Designing a helical minibinder against the TipAS domain of a Mycolicibacterium protein, mutation by mutation

The target is a TipAS antibiotic-recognition domain-containing protein from Mycolicibacterium, and the chemical problem is that its binding site is mixed. Much of the surface is greasy or aromatic, which suits nonpolar side chains, but arginines sit among those patches and loop backbone is exposed where it can take hydrogen bonds. A binder has to satisfy all of that at once with the faces of a few helices. Every structure and every outcome below was computed by a prediction model; nothing was tested at the bench, so whether any of these designs really binds is unknown.

Target sequence: MLESSDANPGVPTVNASEAITLYLEHYPGRNDAEFLARYGADHTPAAEQLVRELLAEAMTVQPDWTRMSLNDAGDHVQSVMHERHPELSAEALASIGNYYTYLMR

Starting binder, 72 residues: GEEEEDEEDELIAERRSLRQQIMQAIIEIMERNGDAFDALGIKEAFAEILEDASVETLERILEIFKAAAQQQ

The two are predicted to dock like this:
């Protein structure tokens, strides 16, 4: 029995918070198999692109290294990304912070 | 003493600033060359390699990647 739904058929919406968290779940290890399982072959490219764009943006955030520890810089990046993207969950922001601090250690 | 601690903190900050500049240059190159570059794990490999690199080595690497990032 098909369940019917209202007028917005068929366009999957990639949730950025879910995609980031899943993409980075074992970072710096990859999570390709689980990511593909979640989004399928049809939607994985768009979900990966969304994650990569947000992660690249996070890497442009410039901490004041003369005043910040690595952990301070990770917190700063999370705050800047939250301001720019208020829809990101605390879990996704923490994943972004871990990604940043791994690459900047 | 106190001056030695300040010099160590400044060295750490200098190394981190250089590493971030290198990472930014790598990311710019990757963005120009498409998404397949990210799957190779180049950023992660360089993050590990750069962790113990001297300031002199970081400066040399930065010059290389800045030149490559400006290539077009």
């Amino acid at each position: 029995m098909l369940e019917s739904s209202d007028a917005n058929p068929g366009v999957p919406t990639v949730n950025a918070s879910e995609a980031i968290t899943l993409y980075l779940e074992h970072y710096p290890g990859r999570n390709d198999a689980e990511f593909l399982a979640r989004y399928g072959a049809d939607h994985t490219p768009a979900a990966e692109q969304l994650v990569r764009e947000l992660l690249a943006e996070a890497m442009t955030v410039q901490p004041d290294w003369t005043r910040m520890s690595l952990n301070d810089a990770g917190d700063h990046v999370q705050s800047v990304m939250h301001e720019r993207h208020p829809e990101l969950s605390a879990e996704a922001l923490a994943s972004i912070g871990n990604y940043y601090t791994y690459l900047m250690r | 003493g106190e001056e030695e601690e300040d010099e160590e903190d400044e060295l750490i900050a200098e190394r981190r600033s250089l590493r971030q500049q290198i990472m930014q240059a790598i990311i710019e190159i990757m963005e120009r060359n498409g998404d397949a570059f990210d799957a190779l794990g180049i950023k992660e490999a360089f993050a590990e390699i750069l962790e113990d690199a001297s300031v002199e080595t970081l400066e040399r690497i930065l010059e290389i990647f800045k030149a490559a990032a400006q290539q077009q």

On the target, the site includes Trp65, Met59, Leu70, Tyr99, Tyr100, Tyr102, Leu103 and Met104, with Arg52 and Arg105 as the positive charges. The binder meets it with two helices. Helix 1 runs Ala13, Arg16, Arg19, Gln20, Met23, Gln24 and Ile27 along it, and helix 2 adds Lys43, Glu44, Ala47 and Glu51. Each design below is compared with the parent sequence, meaning the best one so far.

The first design combined S17T, Q24L and E51R. In the starting binder, Ser17 only grazed the target's Trp65, Gln24 hydrogen-bonded to the backbone of Met59, and Glu51 formed a salt bridge with Arg105. Bearing the S17T, Q24L and E51R substitutions, the binder was predicted to bind the target more strongly, so all three became part of the parent sequence. Leu24 now packed on the target's Thr60, while Arg51 lay against Arg105 despite the matching charge. Losing a salt bridge and still improving is not something the contacts explain, and the three mutations can't be separated.

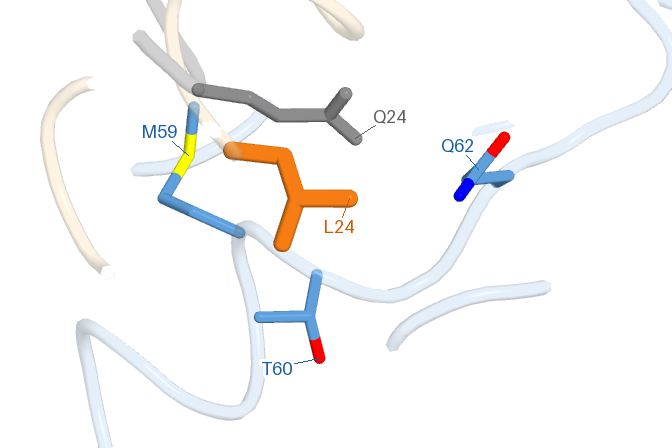
Close-up of Q24L, with the old side chain in gray, the new one in orange and the target's Met59, Thr60 and Gln62 in blue. Each close-up shows one of several predicted models, with close polar atoms joined by dashes; the text follows the consensus of the predictions, so the two can differ.

Next came A13E, L40I and R51I. Ala13, on helix 1, packed on the target's Trp65; Leu40, on helix 2, had no steady contact; Arg51 rested on Arg105. Against the target, this variant was predicted to perform far worse than the running best, and the parent sequence stayed. Glu13 still touched Trp65 and reached Thr66, Ile40 packed on Arg52, and Ile51 kept to Arg105. Contacts were not lost, so they don't account for the drop. One possibility is that a bigger, charged residue sits poorly against the tryptophan.

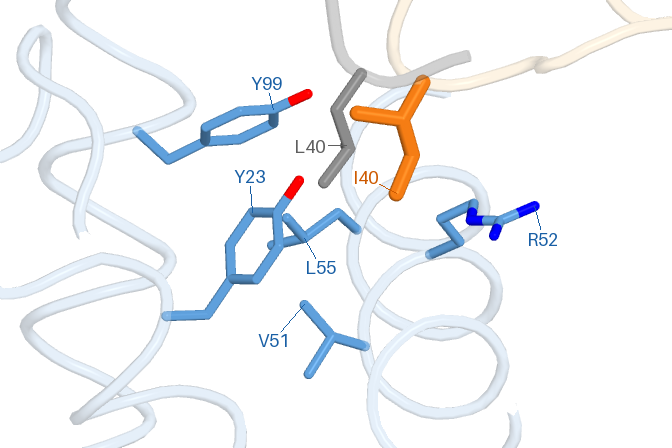
Close-up of L40I with the target's Tyr23, Val51, Arg52, Leu55 and Tyr99.

The following design held one mutation, E48D. The binder's Glu48, on helix 2, made a salt bridge with the target's Arg105. Affinity annotation (E48D): a predicted decline from the running best, so Glu48 stayed. Asp48 hardly reached Arg105 and the salt bridge was gone. Aspartate carries the same charge on a shorter side chain, so reach is the likely reason.

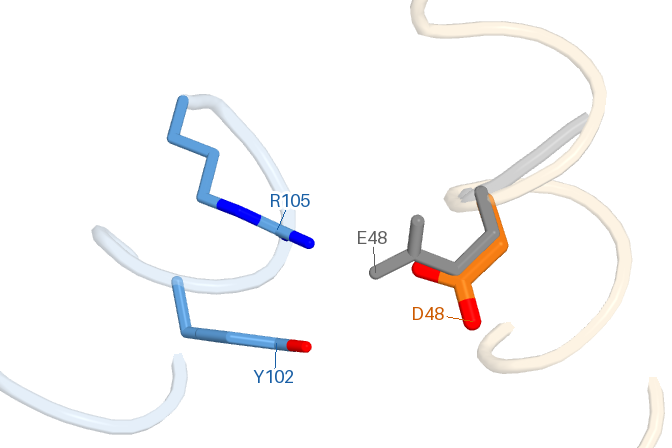
Close-up of E48D with the target's Tyr102 and Arg105.

R19M, D38S and A45E were then tried together. Arg19, on helix 1, used its side chain to hydrogen-bond to the backbone of the target's Leu103, Met104 and Arg105, and also packed on Met104. Asp38 and Ala45, on helix 2, had no steady contact. Together, R19M, D38S and A45E within the binding region of the binder were predicted to disfavor binding to the target, by a large margin, and the parent sequence was kept. Met19 only brushed Leu103 and Met104, and residues 38 and 45 still touched nothing steadily. Methionine's side chain can't replace those hydrogen bonds, which probably contributed.

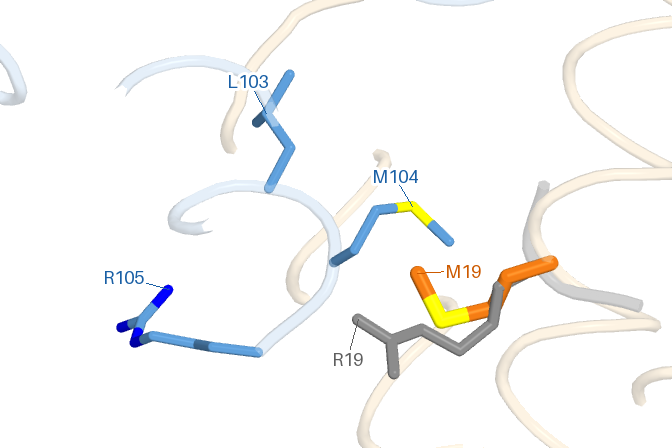
Close-up of R19M with the target's Leu103, Met104 and Arg105.

Arg19 changed again in R19V, D38Q and R51Y, starting from the same backbone hydrogen bonds, with Asp38 still idle and Arg51 against the target's Arg105. Here is the call for R19V, D38Q and R51Y: predicted binding is far down, and the parent sequence stood. Val19 packed on Met104 but made no hydrogen bonds, Gln38 did nothing steady, and Tyr51 packed on Arg105. The binder's Glu48 also lost its salt bridge with Arg105. The missing polar contacts at position 19 are a plausible cause, though not an isolated one.

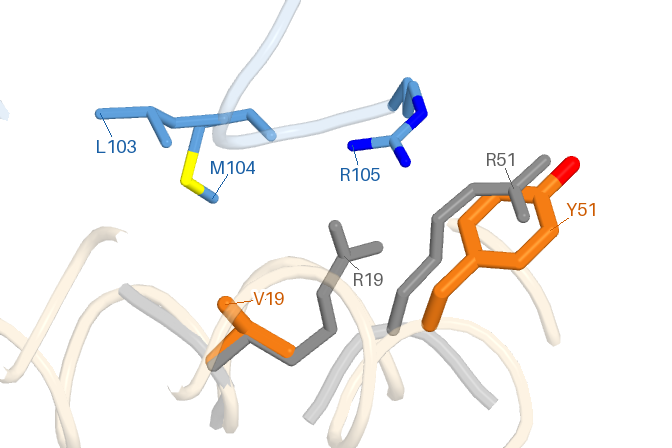
Close-up of R19V and R51Y with the target's Leu103, Met104 and Arg105.

A13L was made alone, replacing the small Ala13 that packed on the target's Trp65. Bearing the A13L substitution, the binder was predicted to bind the target far less strongly, and Ala13 was retained. The model could not settle on a placement for this binder, so there are no new contacts to read. The extra bulk of leucine beside Trp65 is the simplest guess.

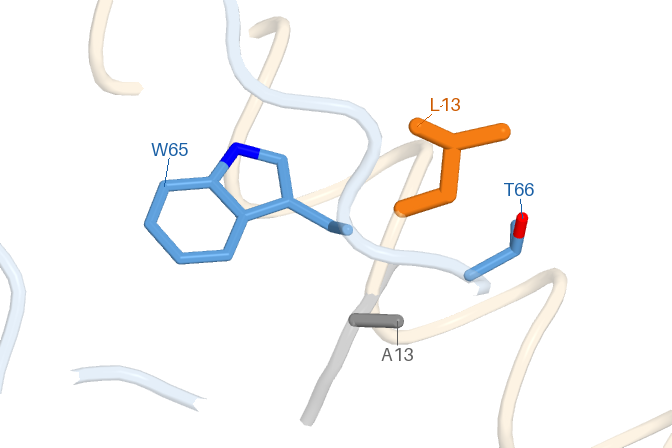
Close-up of A13L with the target's Trp65 and Thr66.

The next design had R19D, K43N and E44V. Arg19 held the Leu103 to Arg105 backbone, Lys43 just touched the target's Tyr99, and Glu44 packed on Leu103. Against the target, the triple variant was predicted to perform far worse than the running best, leaving the parent sequence unchanged. Asp19 barely met Met104, and Asn43 and Val44 had no steady contacts. Aspartate is shorter than arginine and has the opposite charge, so it is a poor substitute there, but the other two mutations may share the blame.

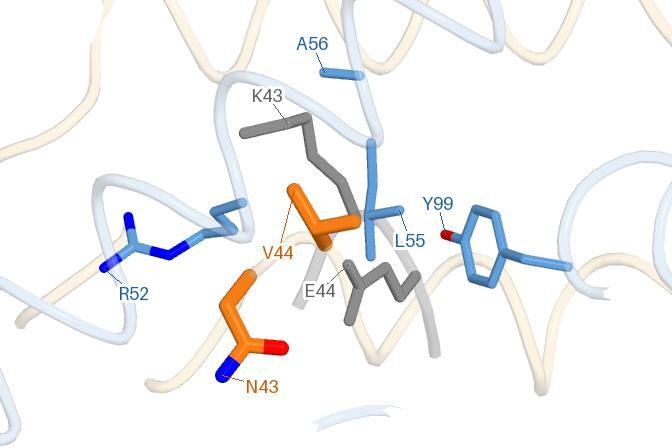
Close-up of E44V and K43N, the old binder laid onto the new pose, with the target's Arg52, Leu55, Ala56 and Tyr99.

R16Q, L40A and E44R followed. Arg16, on helix 1, packed on the target's Trp65, Leu70 and Met104 and hydrogen-bonded to the backbone of Met104. Leu40 was not in steady contact, and Glu44 packed on Leu103. Affinity annotation (R16Q, L40A, E44R): a predicted decline from the running best, so none was carried forward. Gln16 kept only Trp65, Ala40 packed on the target's Tyr27, Arg44 skimmed Pro28 and Tyr102, and the whole binder shifted. Glutamine's shorter reach may have cost the Met104 contacts.

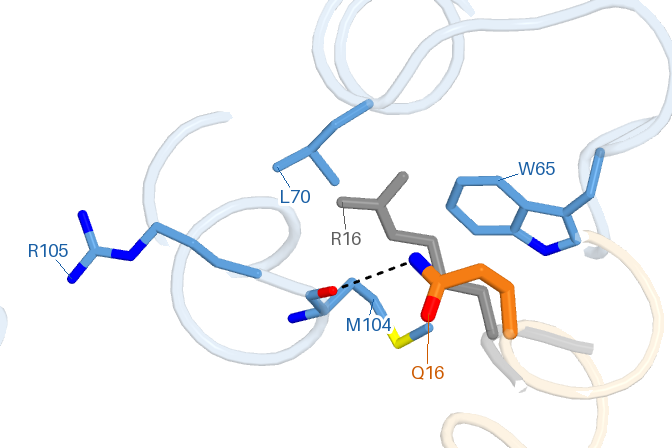
Close-up of R16Q with the target's Trp65, Leu70, Met104 and Arg105.

Then came A13V, D38E and E48L. Ala13 packed on the target's Trp65, Asp38 made no steady contact, and the binder's Glu48 held its salt bridge with Arg105. A13V, D38E and E48L within the binding region were predicted to disfavor binding to the target strongly, and the parent sequence remained. Val13 packed on Trp65 and Thr66, Glu38 stayed idle, and Leu48 packed on Tyr102. An uncharged leucine can't form the salt bridge, one likely cost among several changes.

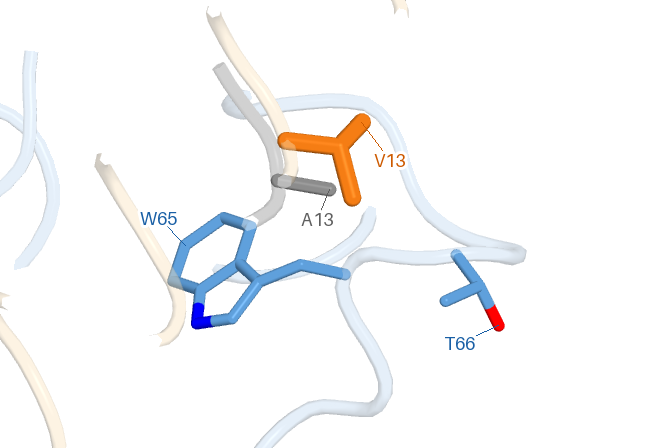
Close-up of A13V with the target's Trp65 and Thr66.

R16Y, G41A and E44M were next. Arg16 had its contacts with Trp65, Leu70 and Met104, Gly41 on helix 2 had none that were steady, and Glu44 packed on Leu103. Here is the call for R16Y, G41A and E44M: predicted binding is down, and the parent sequence was kept. Tyr16 still packed on Trp65 and Met104 but lost Leu70 and the backbone hydrogen bond. Ala41 touched nothing steadily, and Met44 packed on Pro28 and Tyr102. An aromatic ring matched only part of what Arg16 did, which may explain some of the loss.

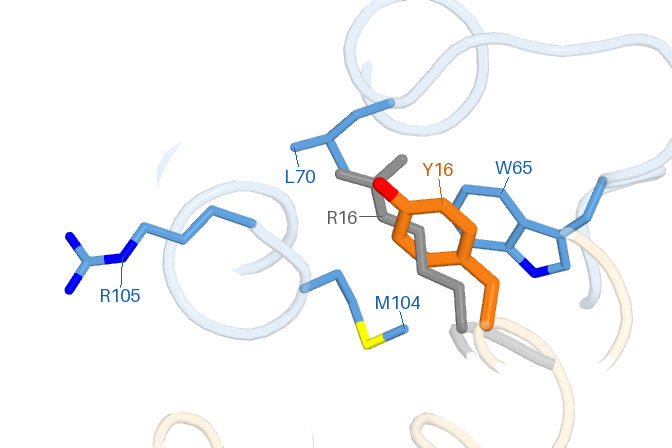
Close-up of R16Y with the target's Trp65, Leu70, Met104 and Arg105.

A13V returned alongside R19I and E44M. The old residues were Ala13 on Trp65, Arg19 on the backbone of Leu103 to Arg105, and Glu44 on Leu103. Bearing the A13V, R19I and E44M substitutions, the binder was predicted to bind the target far less strongly, and it was set aside. Val13 packed on Trp65 and Thr66, but Ile19 and Met44 had no steady contact and the pose moved. Isoleucine's nonpolar side chain can't make Arg19's hydrogen bonds, a probable part of the problem.

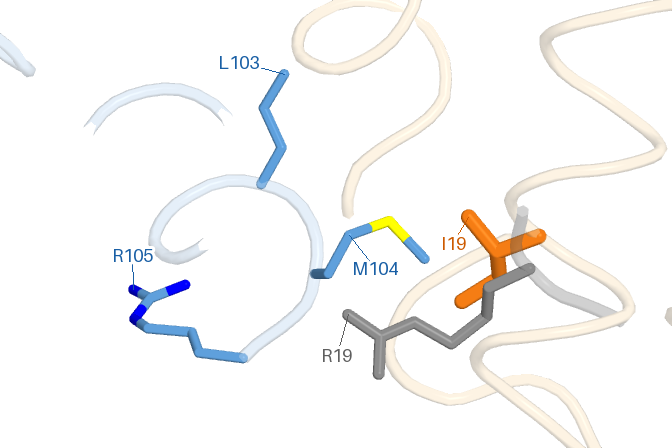
Close-up of R19I with the target's Leu103, Met104 and Arg105.

R19N, A47F and E48D came together. Arg19 and the binder's Glu48 had the roles already described, and Ala47, on helix 2, packed on the target's Leu103. Against the target, this variant was predicted to perform far worse than the running best, so the parent sequence held. Phe47 gained ground, packing on Tyr102, Leu103 and Arg105, but Asn19 barely touched Met104 and Asp48 reached nothing steady. The added aromatic contact evidently didn't make up for the shorter polar side chains.

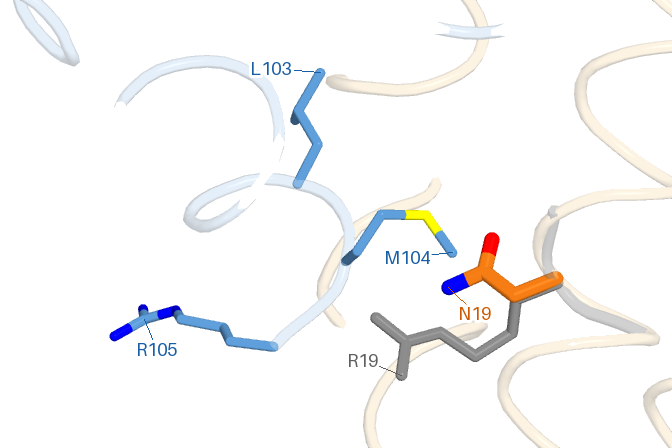
Close-up of R19N with the target's Leu103, Met104 and Arg105.

The next design carried T17F, I27G and L40H. Thr17 grazed Trp65, Ile27 near the end of helix 1 packed on the target's Ala56 and Met59, and Leu40 was not in steady contact. Affinity annotation (T17F, I27G, L40H): a predicted decline from the running best, with no change to the parent sequence. Phe17 packed on Gln62 and His40 skimmed Tyr23, while Gly27 had no steady contact. Glycine has no side chain to fill that greasy spot, a reasonable partial explanation.

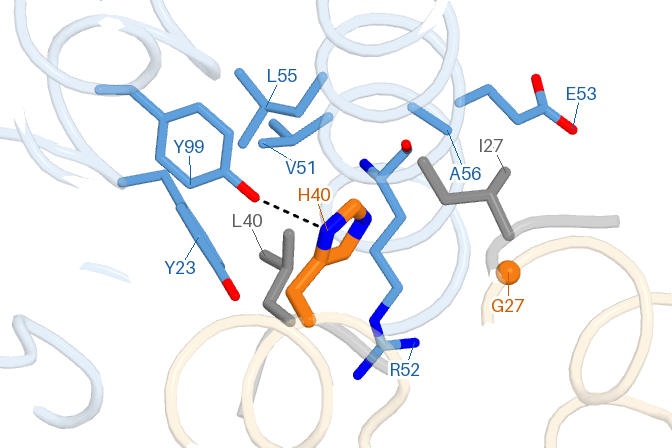
Close-up of L40H and I27G with the target's Tyr23, Val51, Arg52, Glu53, Leu55, Ala56 and Tyr99.

T17H, R19M and Q20H changed three residues on helix 1. Thr17 grazed Trp65, Arg19 held the Leu103 to Arg105 backbone, and Gln20 hydrogen-bonded to Tyr100 and the backbone of Val61 while packing on Gln62 and Tyr100. T17H, R19M and Q20H within the binding region were predicted to disfavor binding to the target, and the parent sequence stayed. His17 still grazed Trp65 and Met19 again only brushed Leu103 and Met104. His20 hydrogen-bonded to the backbone of Met59 and packed on Gln62 and Met104. Losing Arg19's hydrogen bonds is again a likely contributor.

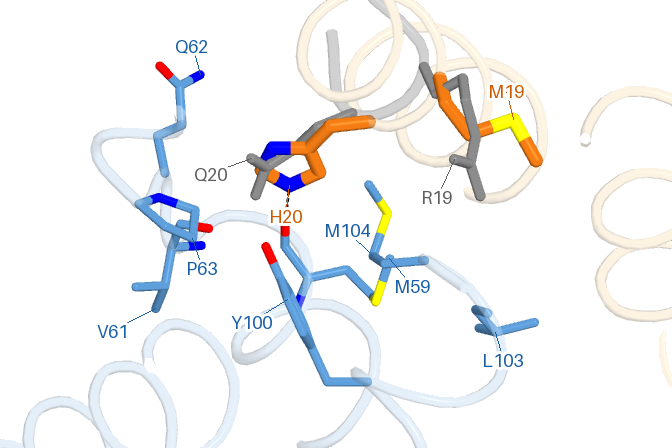
Close-up of Q20H and R19M with the target's Met59, Val61, Gln62, Pro63, Tyr100, Leu103 and Met104.

K43I was a single mutation on helix 2, where Lys43 just touched the target's Tyr99. Here is the call for K43I: predicted binding is up, and Ile43 joined the parent sequence. It sat lightly against Met59 and Leu103, and nearby Phe37 now packed on the target's Gln49 and Arg52. A nonpolar side chain probably suits these greasy neighbors better than a charged lysine.

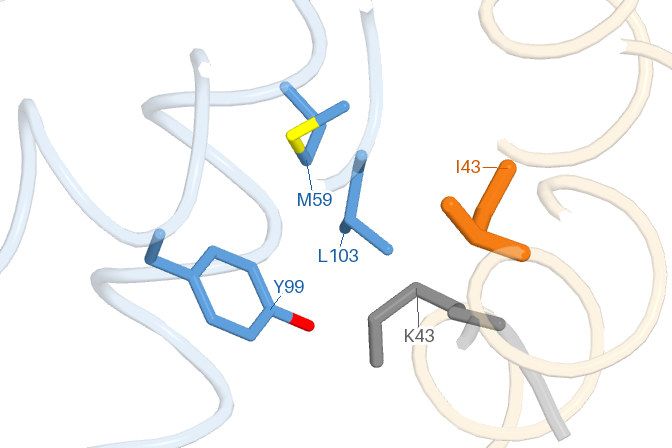
Close-up of K43I with the target's Met59, Tyr99 and Leu103.

From that new parent came Q20H, F37Y and E44R. Gln20 hydrogen-bonded to Tyr100 and the backbone of Met59, and packed on Gln62. Phe37 packed on the target's Glu48, Gln49 and Arg52, and Glu44 had a salt bridge with Arg52 and a hydrogen bond to Tyr99. Bearing the Q20H, F37Y and E44R substitutions, the binder was predicted to bind the target with about unchanged strength, and the parent sequence was kept. His20 held the Met59 backbone and packed on Gln62 and Met104, Tyr37 lost steady contact, and Arg44 moved to Tyr27 and Pro28. Gains and losses may have offset each other.

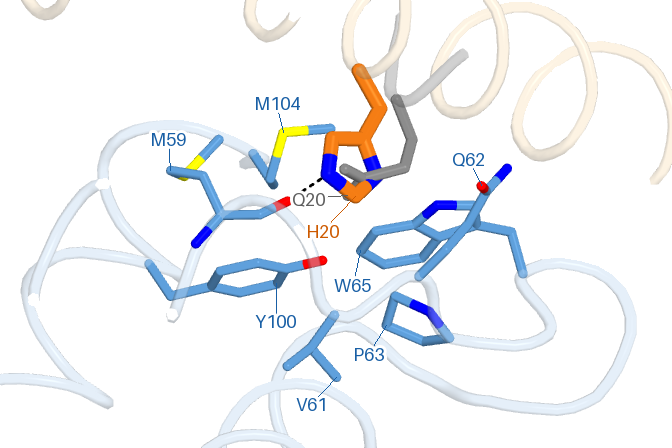
Close-up of Q20H with the target's Met59, Val61, Gln62, Pro63, Trp65, Tyr100 and Met104.

Q20S, I27Y and G41D were tried next. Gln20 had the contacts just described, Ile27 packed on the target's Met59 and Thr60, and Gly41 barely touched Arg52. Against the target, this variant was predicted to perform better than the running best, so all three mutations were carried forward. Ser20 hydrogen-bonded to Gln62 and Trp65, Tyr27 packed on Ala56 and Thr60, and Asp41 formed a salt bridge with Arg52. Opposite charges make Asp41 an attractive explanation, but the gain can't be assigned to any one mutation.

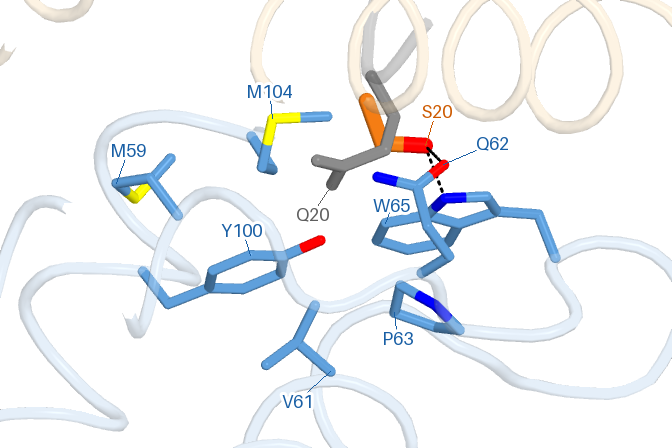
Close-up of Q20S with the target's Met59, Val61, Gln62, Pro63, Trp65, Tyr100 and Met104.

R19Q, F37E and D41E started from that improved parent. Arg19 held the Leu103 to Arg105 backbone, Phe37 packed on the target's Glu48, Gln49 and Arg52, and Asp41 had its salt bridge with Arg52. Affinity annotation (R19Q, F37E, D41E): no clear predicted departure from the running best, and the parent sequence was retained. Gln19 barely touched Met104, Glu37 barely touched Gln49, and Glu41 barely touched Arg52. So many weakened contacts would suggest a loss, and they don't explain the flat result.

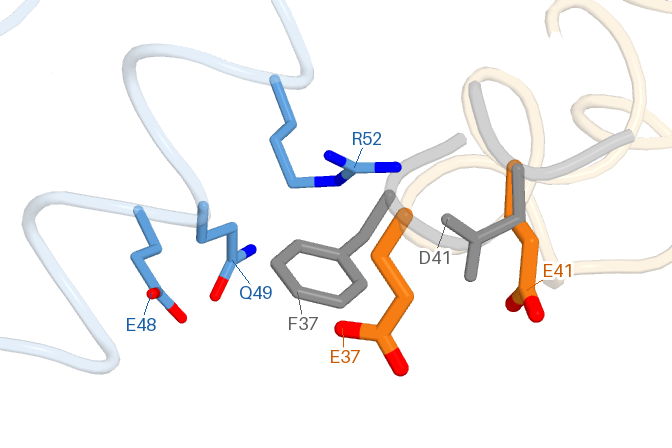
Close-up of F37E and D41E with the target's Glu48, Gln49 and Arg52.

A36W changed the loop before helix 2, where Ala36 barely touched the target's Ala56. A36W within the binding region was predicted to have a roughly neutral influence on binding to the target, so Ala36 stayed. Trp36 packed on Glu53, a contact that apparently added little.

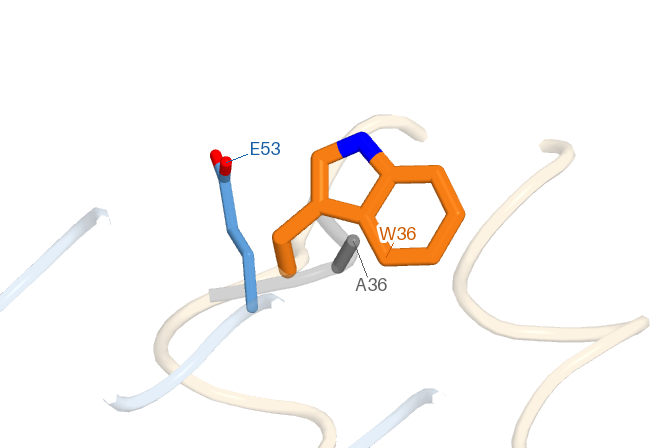
Close-up of A36W with the target's Glu53.

The overall best was therefore the design with Q20S, I27Y and G41D added to the earlier gains, S17T, Q24L, E51R and K43I. It was predicted to bind far better than the starting binder, with a confident modelled interface.

Final binder sequence: GEEEEDEEDELIAERRTLRSQIMLAIYEIMERNGDAFDALDIIEAFAEILRDASVETLERILEIFKAAAQQQ

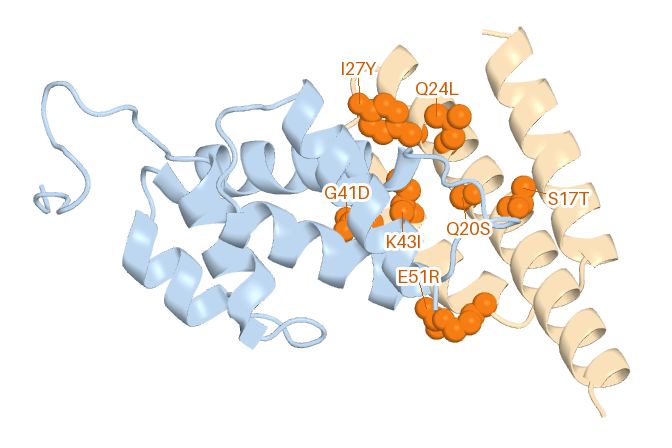
The whole final complex, target in pale blue and binder in pale orange, with the side chains that differ from the start as orange spheres.

What do the predictions say this target wants? On helix 1, they favor a small residue at position 13 against Trp65: Leu alone was far worse, and Glu and Val were far worse in company. They favor Arg16, which covers Trp65 and Leu70 and reaches the Met104 backbone; Gln and Tyr both came with losses. Arg19 looks like the main polar anchor on the Leu103 to Arg105 backbone. Met, Val, Asp, Ile and Asn there all appeared in losing designs, though Gln appeared in a flat one, so the case is strong but not closed. Near Met59 and Thr60, Leu24 and Tyr27 belong to winning combinations, while Gly27 came with a loss. Ser20 also arrived in a winning group.

On helix 2, the clearest preference is a nonpolar Ile43 near Met59. Asp41 offers a sensible charge partner for Arg52, but its own contribution is unproven. Keeping Glu48 is favored over the shorter Asp, even though its salt bridge with Arg105 isn't among the final design's main contacts. Arg51 is a caution against judging by charge alone: it sits by Arg105 in the best design, and replacing it with Ile or Tyr came with large losses in mixed designs. Positions 36 and 37 look more forgiving. Overall, avoid bulk at 13, avoid nonpolar or acidic side chains at 19, and don't assume that an extra contact means stronger predicted binding.